Scientist: How does the starting design sit on its target, a DUF2087 domain-containing protein from an unclassified Micromonospora?

Target: MTRYLAADPIVNYHGTLTAWHGMFRVTNNYGTRLALRDPWGNRITCRAGSATVVDMPRLTESRAEVLLLLWNRTVGRVPDTRTRNWLLDQKLIEAVEDRDGFYRLTRLGVMAMDSVYRWHR

Starting binder: DEPEESIEFNIYNKADEDADEPVRVRISKYPNGTVVVEFDGDPLDADGDDDEGYWYIPIGGRAQRFASRDAAVAAARAALAANQ

Modelled complex:
Amino acid sequence: MTRYLAADPIVNYHGTLTAWHGMFRVTNNYGTRLALRDPWGNRITCRAGSATVVDMPRLTESRAEVLLLLWNRTVGRVPDTRTRNWLLDQKLIEAVEDRDGFYRLTRLGVMAMDSVYRWHR
Amino acid sequence: DEPEESIEFNIYNKADEDADEPVRVRISKYPNGTVVVEFDGDPLDADGDDDEGYWYIPIGGRAQRFASRDAAVAAARAALAANQ
């Protein structure tokens, strides 16, 4: 039986703070307004219409642990072939040019990791 | 009088290991177009030529560095104004 981790919603912020357009985790939903946070400590309060939900892959514990390891190490190996291929297919990791066998998180992979670990609460 | 949208972020000085706390900045945009910049913390005294460190503003997963607090604030204001 596959068990998926609970995850917070990820949104693409496209509101009036144009320098901060991009993906954020929803920390609070007040209905007409949202509180958003990213893994780097930026916190946005915005209208609900300024954000669009991102369709995120669901993570098992093993998938999330690989993402967290790569977050902490910047680049790394992913020995388990099944997990590696799934993460690549979902575009959560990418191969590092010039370092055969090493991977790093994509931006989507960072947000998937944050959705379950809530890095900056 | 609630802002339409706001952003909070930290400005860091990397040069001082002896317990400089980051300055927390809030920039708020109001429906009438007014922009308010608020500082929450002990600001560093920087004239744009501060040799003691760099300021960070983590924006959209990219670290940005500025020579001074005033430069970081000016960049944030310019980013907000680009929507007008």

Colleague: The binder's first strand pairs with a target strand, Ser6 to target Thr45 and Glu8 to target Arg43. Binder Ile7, Phe9 and Ile59 gather around target Trp20, while the acidic N-terminus meets target Arg33 and Arg47. All structures and outcomes here are computed, not measured.

Scientist: How does I59Q affect affinity?

Colleague: There is no discernible predicted effect. Binder Ile59 rests against target Trp20, whereas polar glutamine only grazes Trp20 and Asn42. Binder Gly60 also loses its hydrogen bond to target Arg107, so these contacts seem dispensable.

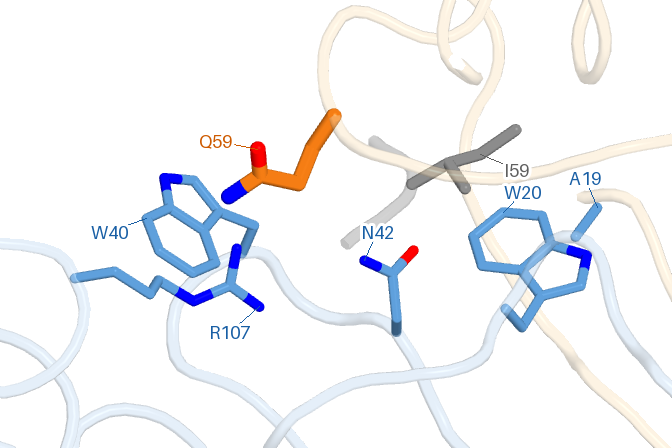
I59Q near target Trp20 and Asn42, with the old side chain gray, the new one orange and target residues blue. Only one of the repeated predictions is pictured each time, with dashes for its possible hydrogen bonds; a bond that most other predictions lack is treated as absent in the text.

Scientist: Does P58L+I59M weaken or strengthen the association?

Colleague: It is predicted to strengthen it, and this mutant becomes the incumbent. In the binder's fourth strand, Leu58 keeps proline's contacts with target Trp40 and Asn42. Met59 reaches target Ala19 as well as Trp20, and binder Ile57 now meets Trp20 too. Fuller nonpolar coverage may explain the gain, though neither replacement can take sole credit.

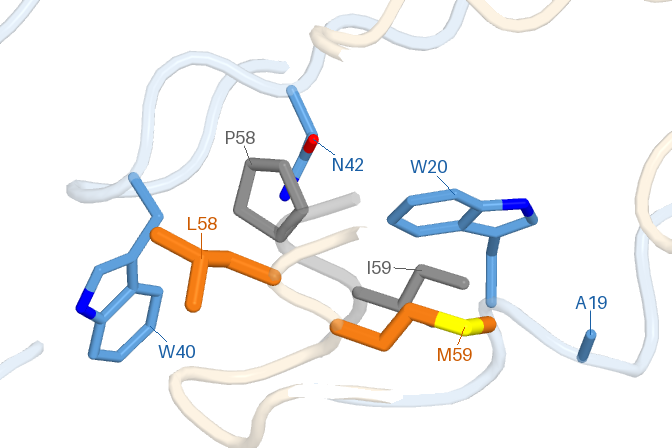
P58L+I59M with target Ala19, Trp20, Trp40 and Asn42.

Scientist: Should I worry about P3H?

Colleague: No, it seems to leave predicted binding alone. Histidine in this binder loop loses proline's backbone hydrogen bond to target Arg33. The salt bridge to Arg33 passes from binder Glu2 to Glu4, which may compensate.

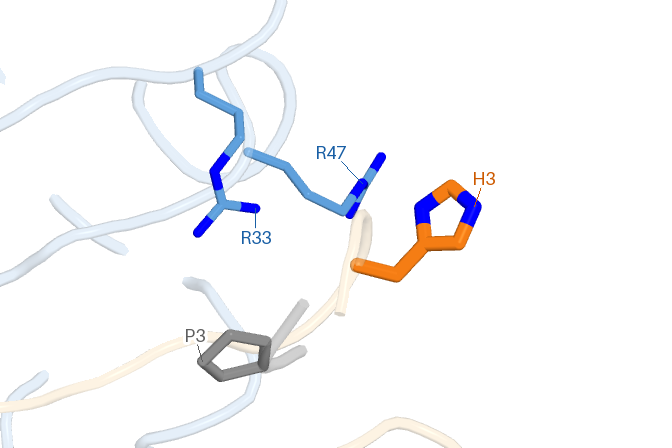
P3H near target Arg33 and Arg47, with the old binder laid onto the new pose.

Scientist: What's the verdict on E2K+E4D+M59F+A79M?

Colleague: Neutral, with predicted binding about unchanged. Binder Lys2 gives up the salt bridge to target Arg33, while Asp4 forms one with target Arg47. Binder Phe59 keeps target Trp20 but loses Ala19, and Met79 reaches Trp20 from the binder's helix. Gains and losses may cancel.

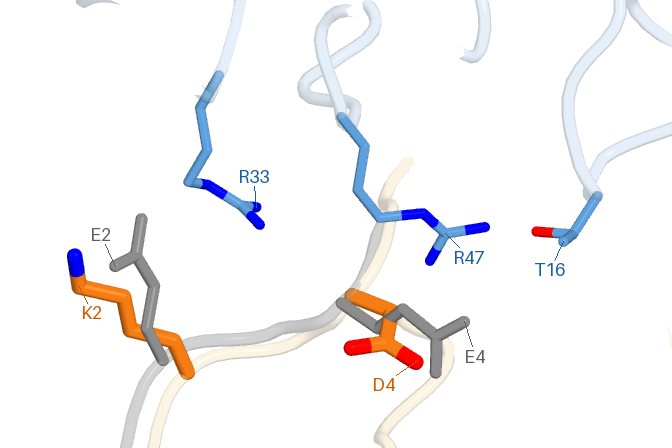
E2K and E4D with target Thr16, Arg33 and Arg47.

Scientist: Which binds more tightly, E4H or the incumbent?

Colleague: Neither; the predictions look equivalent. Binder residue 4 hydrogen-bonds to target Arg33 through its backbone, which histidine does just as glutamate does.

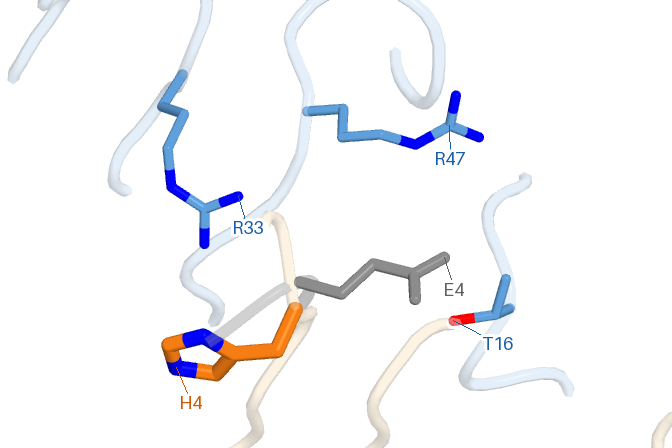
E4H with target Thr16, Arg33 and Arg47.

Scientist: I'm curious whether L58R leaves the target bound more firmly.

Colleague: No, less firmly in the prediction. Binder Arg58 retains leucine's contacts with target Trp40 and Asn42, but binder Met59 slips off target Ala19. A positive charge may suit this arginine-rich surface poorly, although the contacts don't establish that.

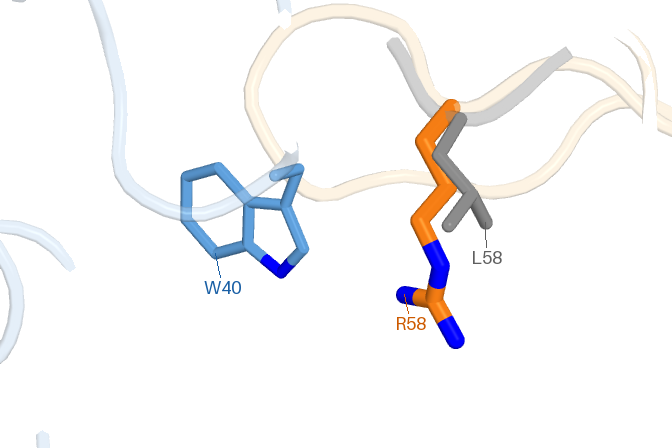
L58R beside target Trp40.

Scientist: What does K29R do to affinity?

Colleague: Predicted affinity increases, making this the incumbent. Lys29, in the binder's second strand, has no lasting target contact, and arginine only brushes target Thr16. Binder Ala79 gains a backbone hydrogen bond to target Thr18, but other contacts fade, so the cause is unclear.

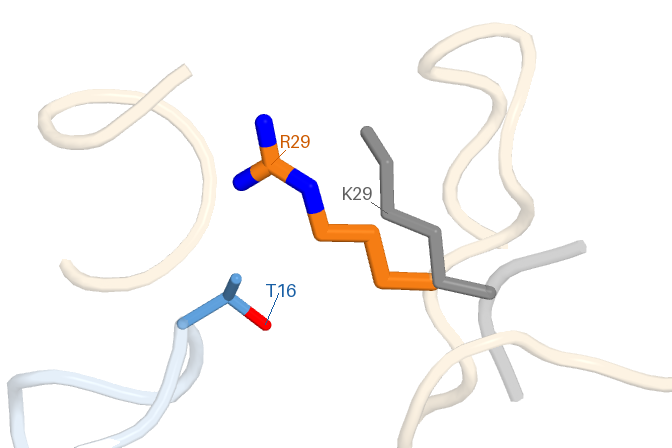
K29R near target Thr16.

Scientist: Does L58F+A79Q weaken or strengthen the association?

Colleague: Neither, by prediction. Binder Phe58 meets target Trp40 and Asn42 as leucine does. Binder Gln79 hydrogen-bonds to target Thr18, as alanine's backbone does, and adds a bond to Ala19's backbone, without evident benefit.

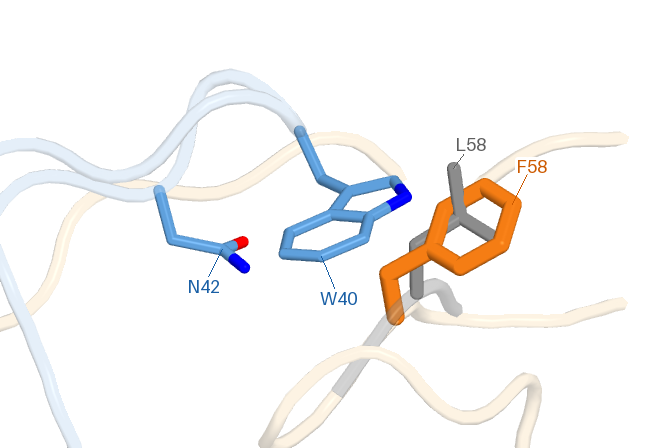
L58F with target Trp40 and Asn42.

Scientist: Is A79Q alone any cause for concern?

Colleague: No, binding is expected to hold steady. Binder Gln79 stays against target Ala19 but lacks alanine's backbone bond to Thr18, while binder Met59 regains Ala19. Glutamine's hydrogen bonds here evidently vary with context.

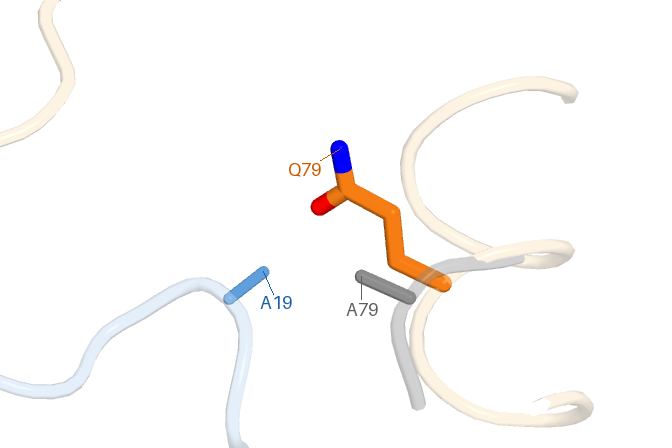
A79Q beside target Ala19.

Scientist: And the verdict on V35I?

Colleague: Neutral in the prediction. Neither valine nor isoleucine at this position in the binder's third strand steadily touches the target, and small contact shifts elsewhere make no clear difference.

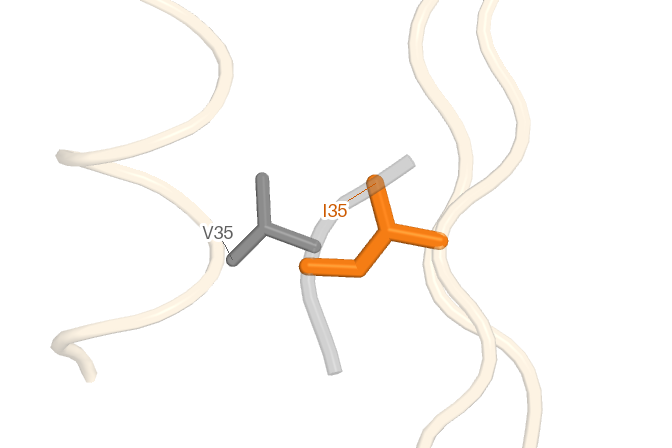
V35I, with no target residue close enough to be drawn.

Scientist: Compare E4D+Y12P with the incumbent: which binds more tightly?

Colleague: The incumbent, by a large predicted margin. Binder Asp4 keeps the backbone bond to target Arg33 but loses the salt bridge to Arg47, and Pro12 loses tyrosine's faint touch on target Trp40. E4D is tolerated in the earlier combination, so I suspect Pro12. Proline lacks a backbone NH and could distort the binder strand that pairs with the target.

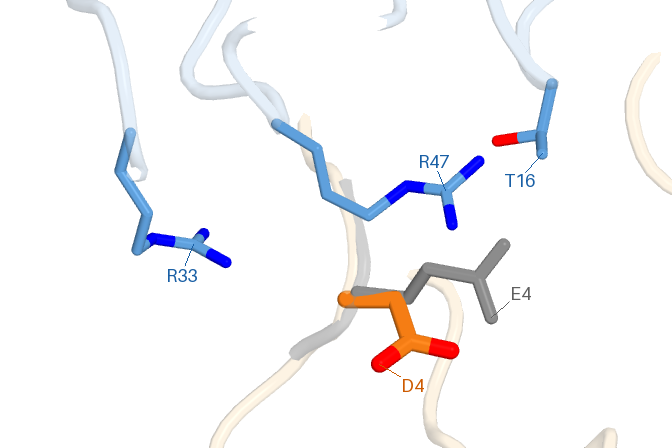
E4D with target Thr16, Arg33 and Arg47.

Scientist: Does E4I+F9W hold the target more firmly?

Colleague: No, predicted binding is far weaker, and the complex is too uncertain for contacts to be read. Isoleucine cannot reproduce binder Glu4's salt bridge to target Arg47, and tryptophan may be too bulky where binder Phe9 meets target Trp20. Either or both could be responsible.

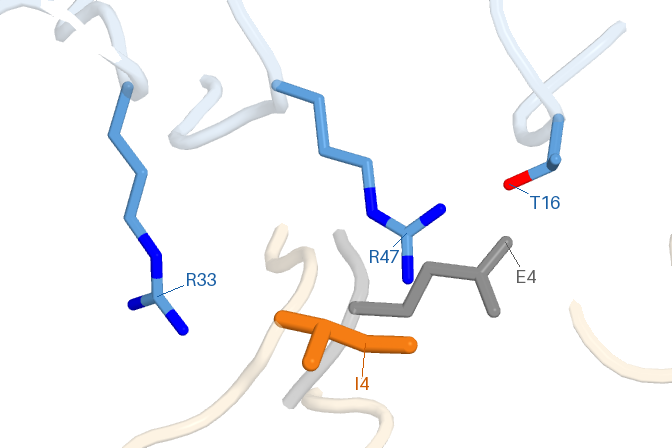
E4I with target Thr16, Arg33 and Arg47.

Scientist: What is the effect of I57L on affinity?

Colleague: Predicted affinity drops sharply. Ile57, in the binder's fourth strand, lies against target Trp20, and leucine loses that contact. The two are isomers, so shape probably matters: isoleucine's branch near the backbone suits a strand and may direct the side chain toward the ring.

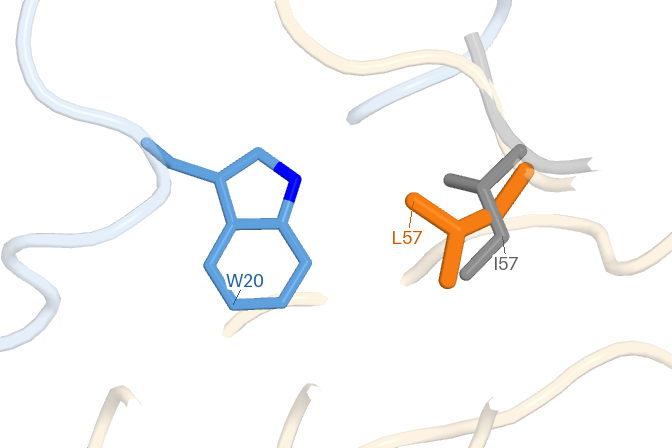
I57L near target Trp20.

Scientist: Does S6T+R24P+L58I+N83R weaken or strengthen the association?

Colleague: It weakens it in the prediction. Binder Thr6 and Ile58 preserve their predecessors' contacts. However, binder Pro24 loses arginine's hydrogen bond to target Gly41's backbone, and Arg83 loses asparagine's hold on target Thr18. Those losses, or proline disturbing the binder's second strand, are plausible causes.

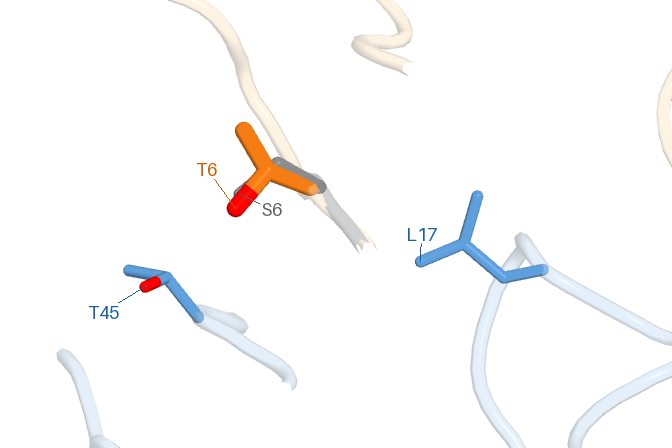
S6T with target Leu17 and Thr45.

Scientist: Need I worry about R29A?

Colleague: No, predicted binding is much the same. Alanine, like binder Arg29, merely skims target Thr16. That suggests the gain from K29R doesn't depend on a specific arginine contact.

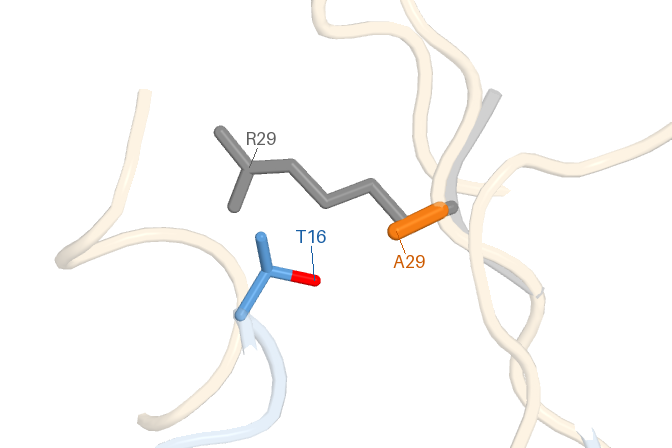
R29A near target Thr16.

Scientist: What's the verdict on E4D+W55F+A76V+A79Q?

Colleague: Favourable: predicted binding improves, and this becomes the incumbent. From the binder's helix, Val76 reaches target Trp20, which alanine does not, and Gln79 hydrogen-bonds to the backbones of target Thr18 and Ala19. Binder Asp4 loses the salt bridge to target Arg47, and binder residue 55 stays off the interface. A79Q alone is neutral, so Val76 is an appealing explanation, but no mutant isolates it.

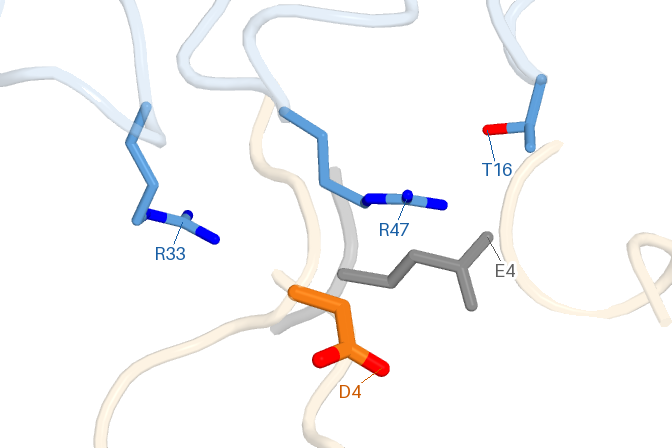
E4D with target Thr16, Arg33 and Arg47.

Scientist: Which design is best overall?

Colleague: That last mutant, carrying E4D+K29R+W55F+P58L+I59M+A76V+A79Q. It is predicted to bind far better than the start, with a confidently modelled interface.

Final binder: DEPDESIEFNIYNKADEDADEPVRVRISRYPNGTVVVEFDGDPLDADGDDDEGYFYILMGGRAQRFASRDAAVAAVRAQLAANQ

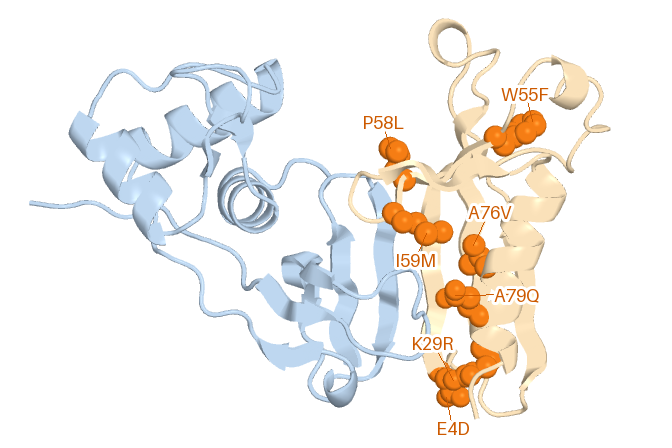
The final complex, with the target pale blue, the binder pale orange and side chains that differ from the start as orange spheres.

Scientist: So what does this target want from a binder?

Colleague: The predictions favor a strand paired through binder residues 6 and 8 with target Thr45 and Arg43, with binder Glu5 hydrogen-bonding to target Tyr13 and Thr16. Beside it, they favor well-fitted nonpolar side chains: binder Ile7, Phe9, Met59 and Val76 around target Trp20, isoleucine kept at 57, and Leu80 against target Leu17. Binder position 58 suits leucine or phenylalanine against target Trp40. Glutamine at binder 79 can bond to the target's loop backbone, though it brings no gain alone, and salt bridges from the binder's N-terminus appear optional.

The predictions argue against leucine at binder 57 and arginine at 58. Prolines at 12 or 24, arginine at 83 and the E4I+F9W pair also warrant caution, though that evidence comes only from combined replacements.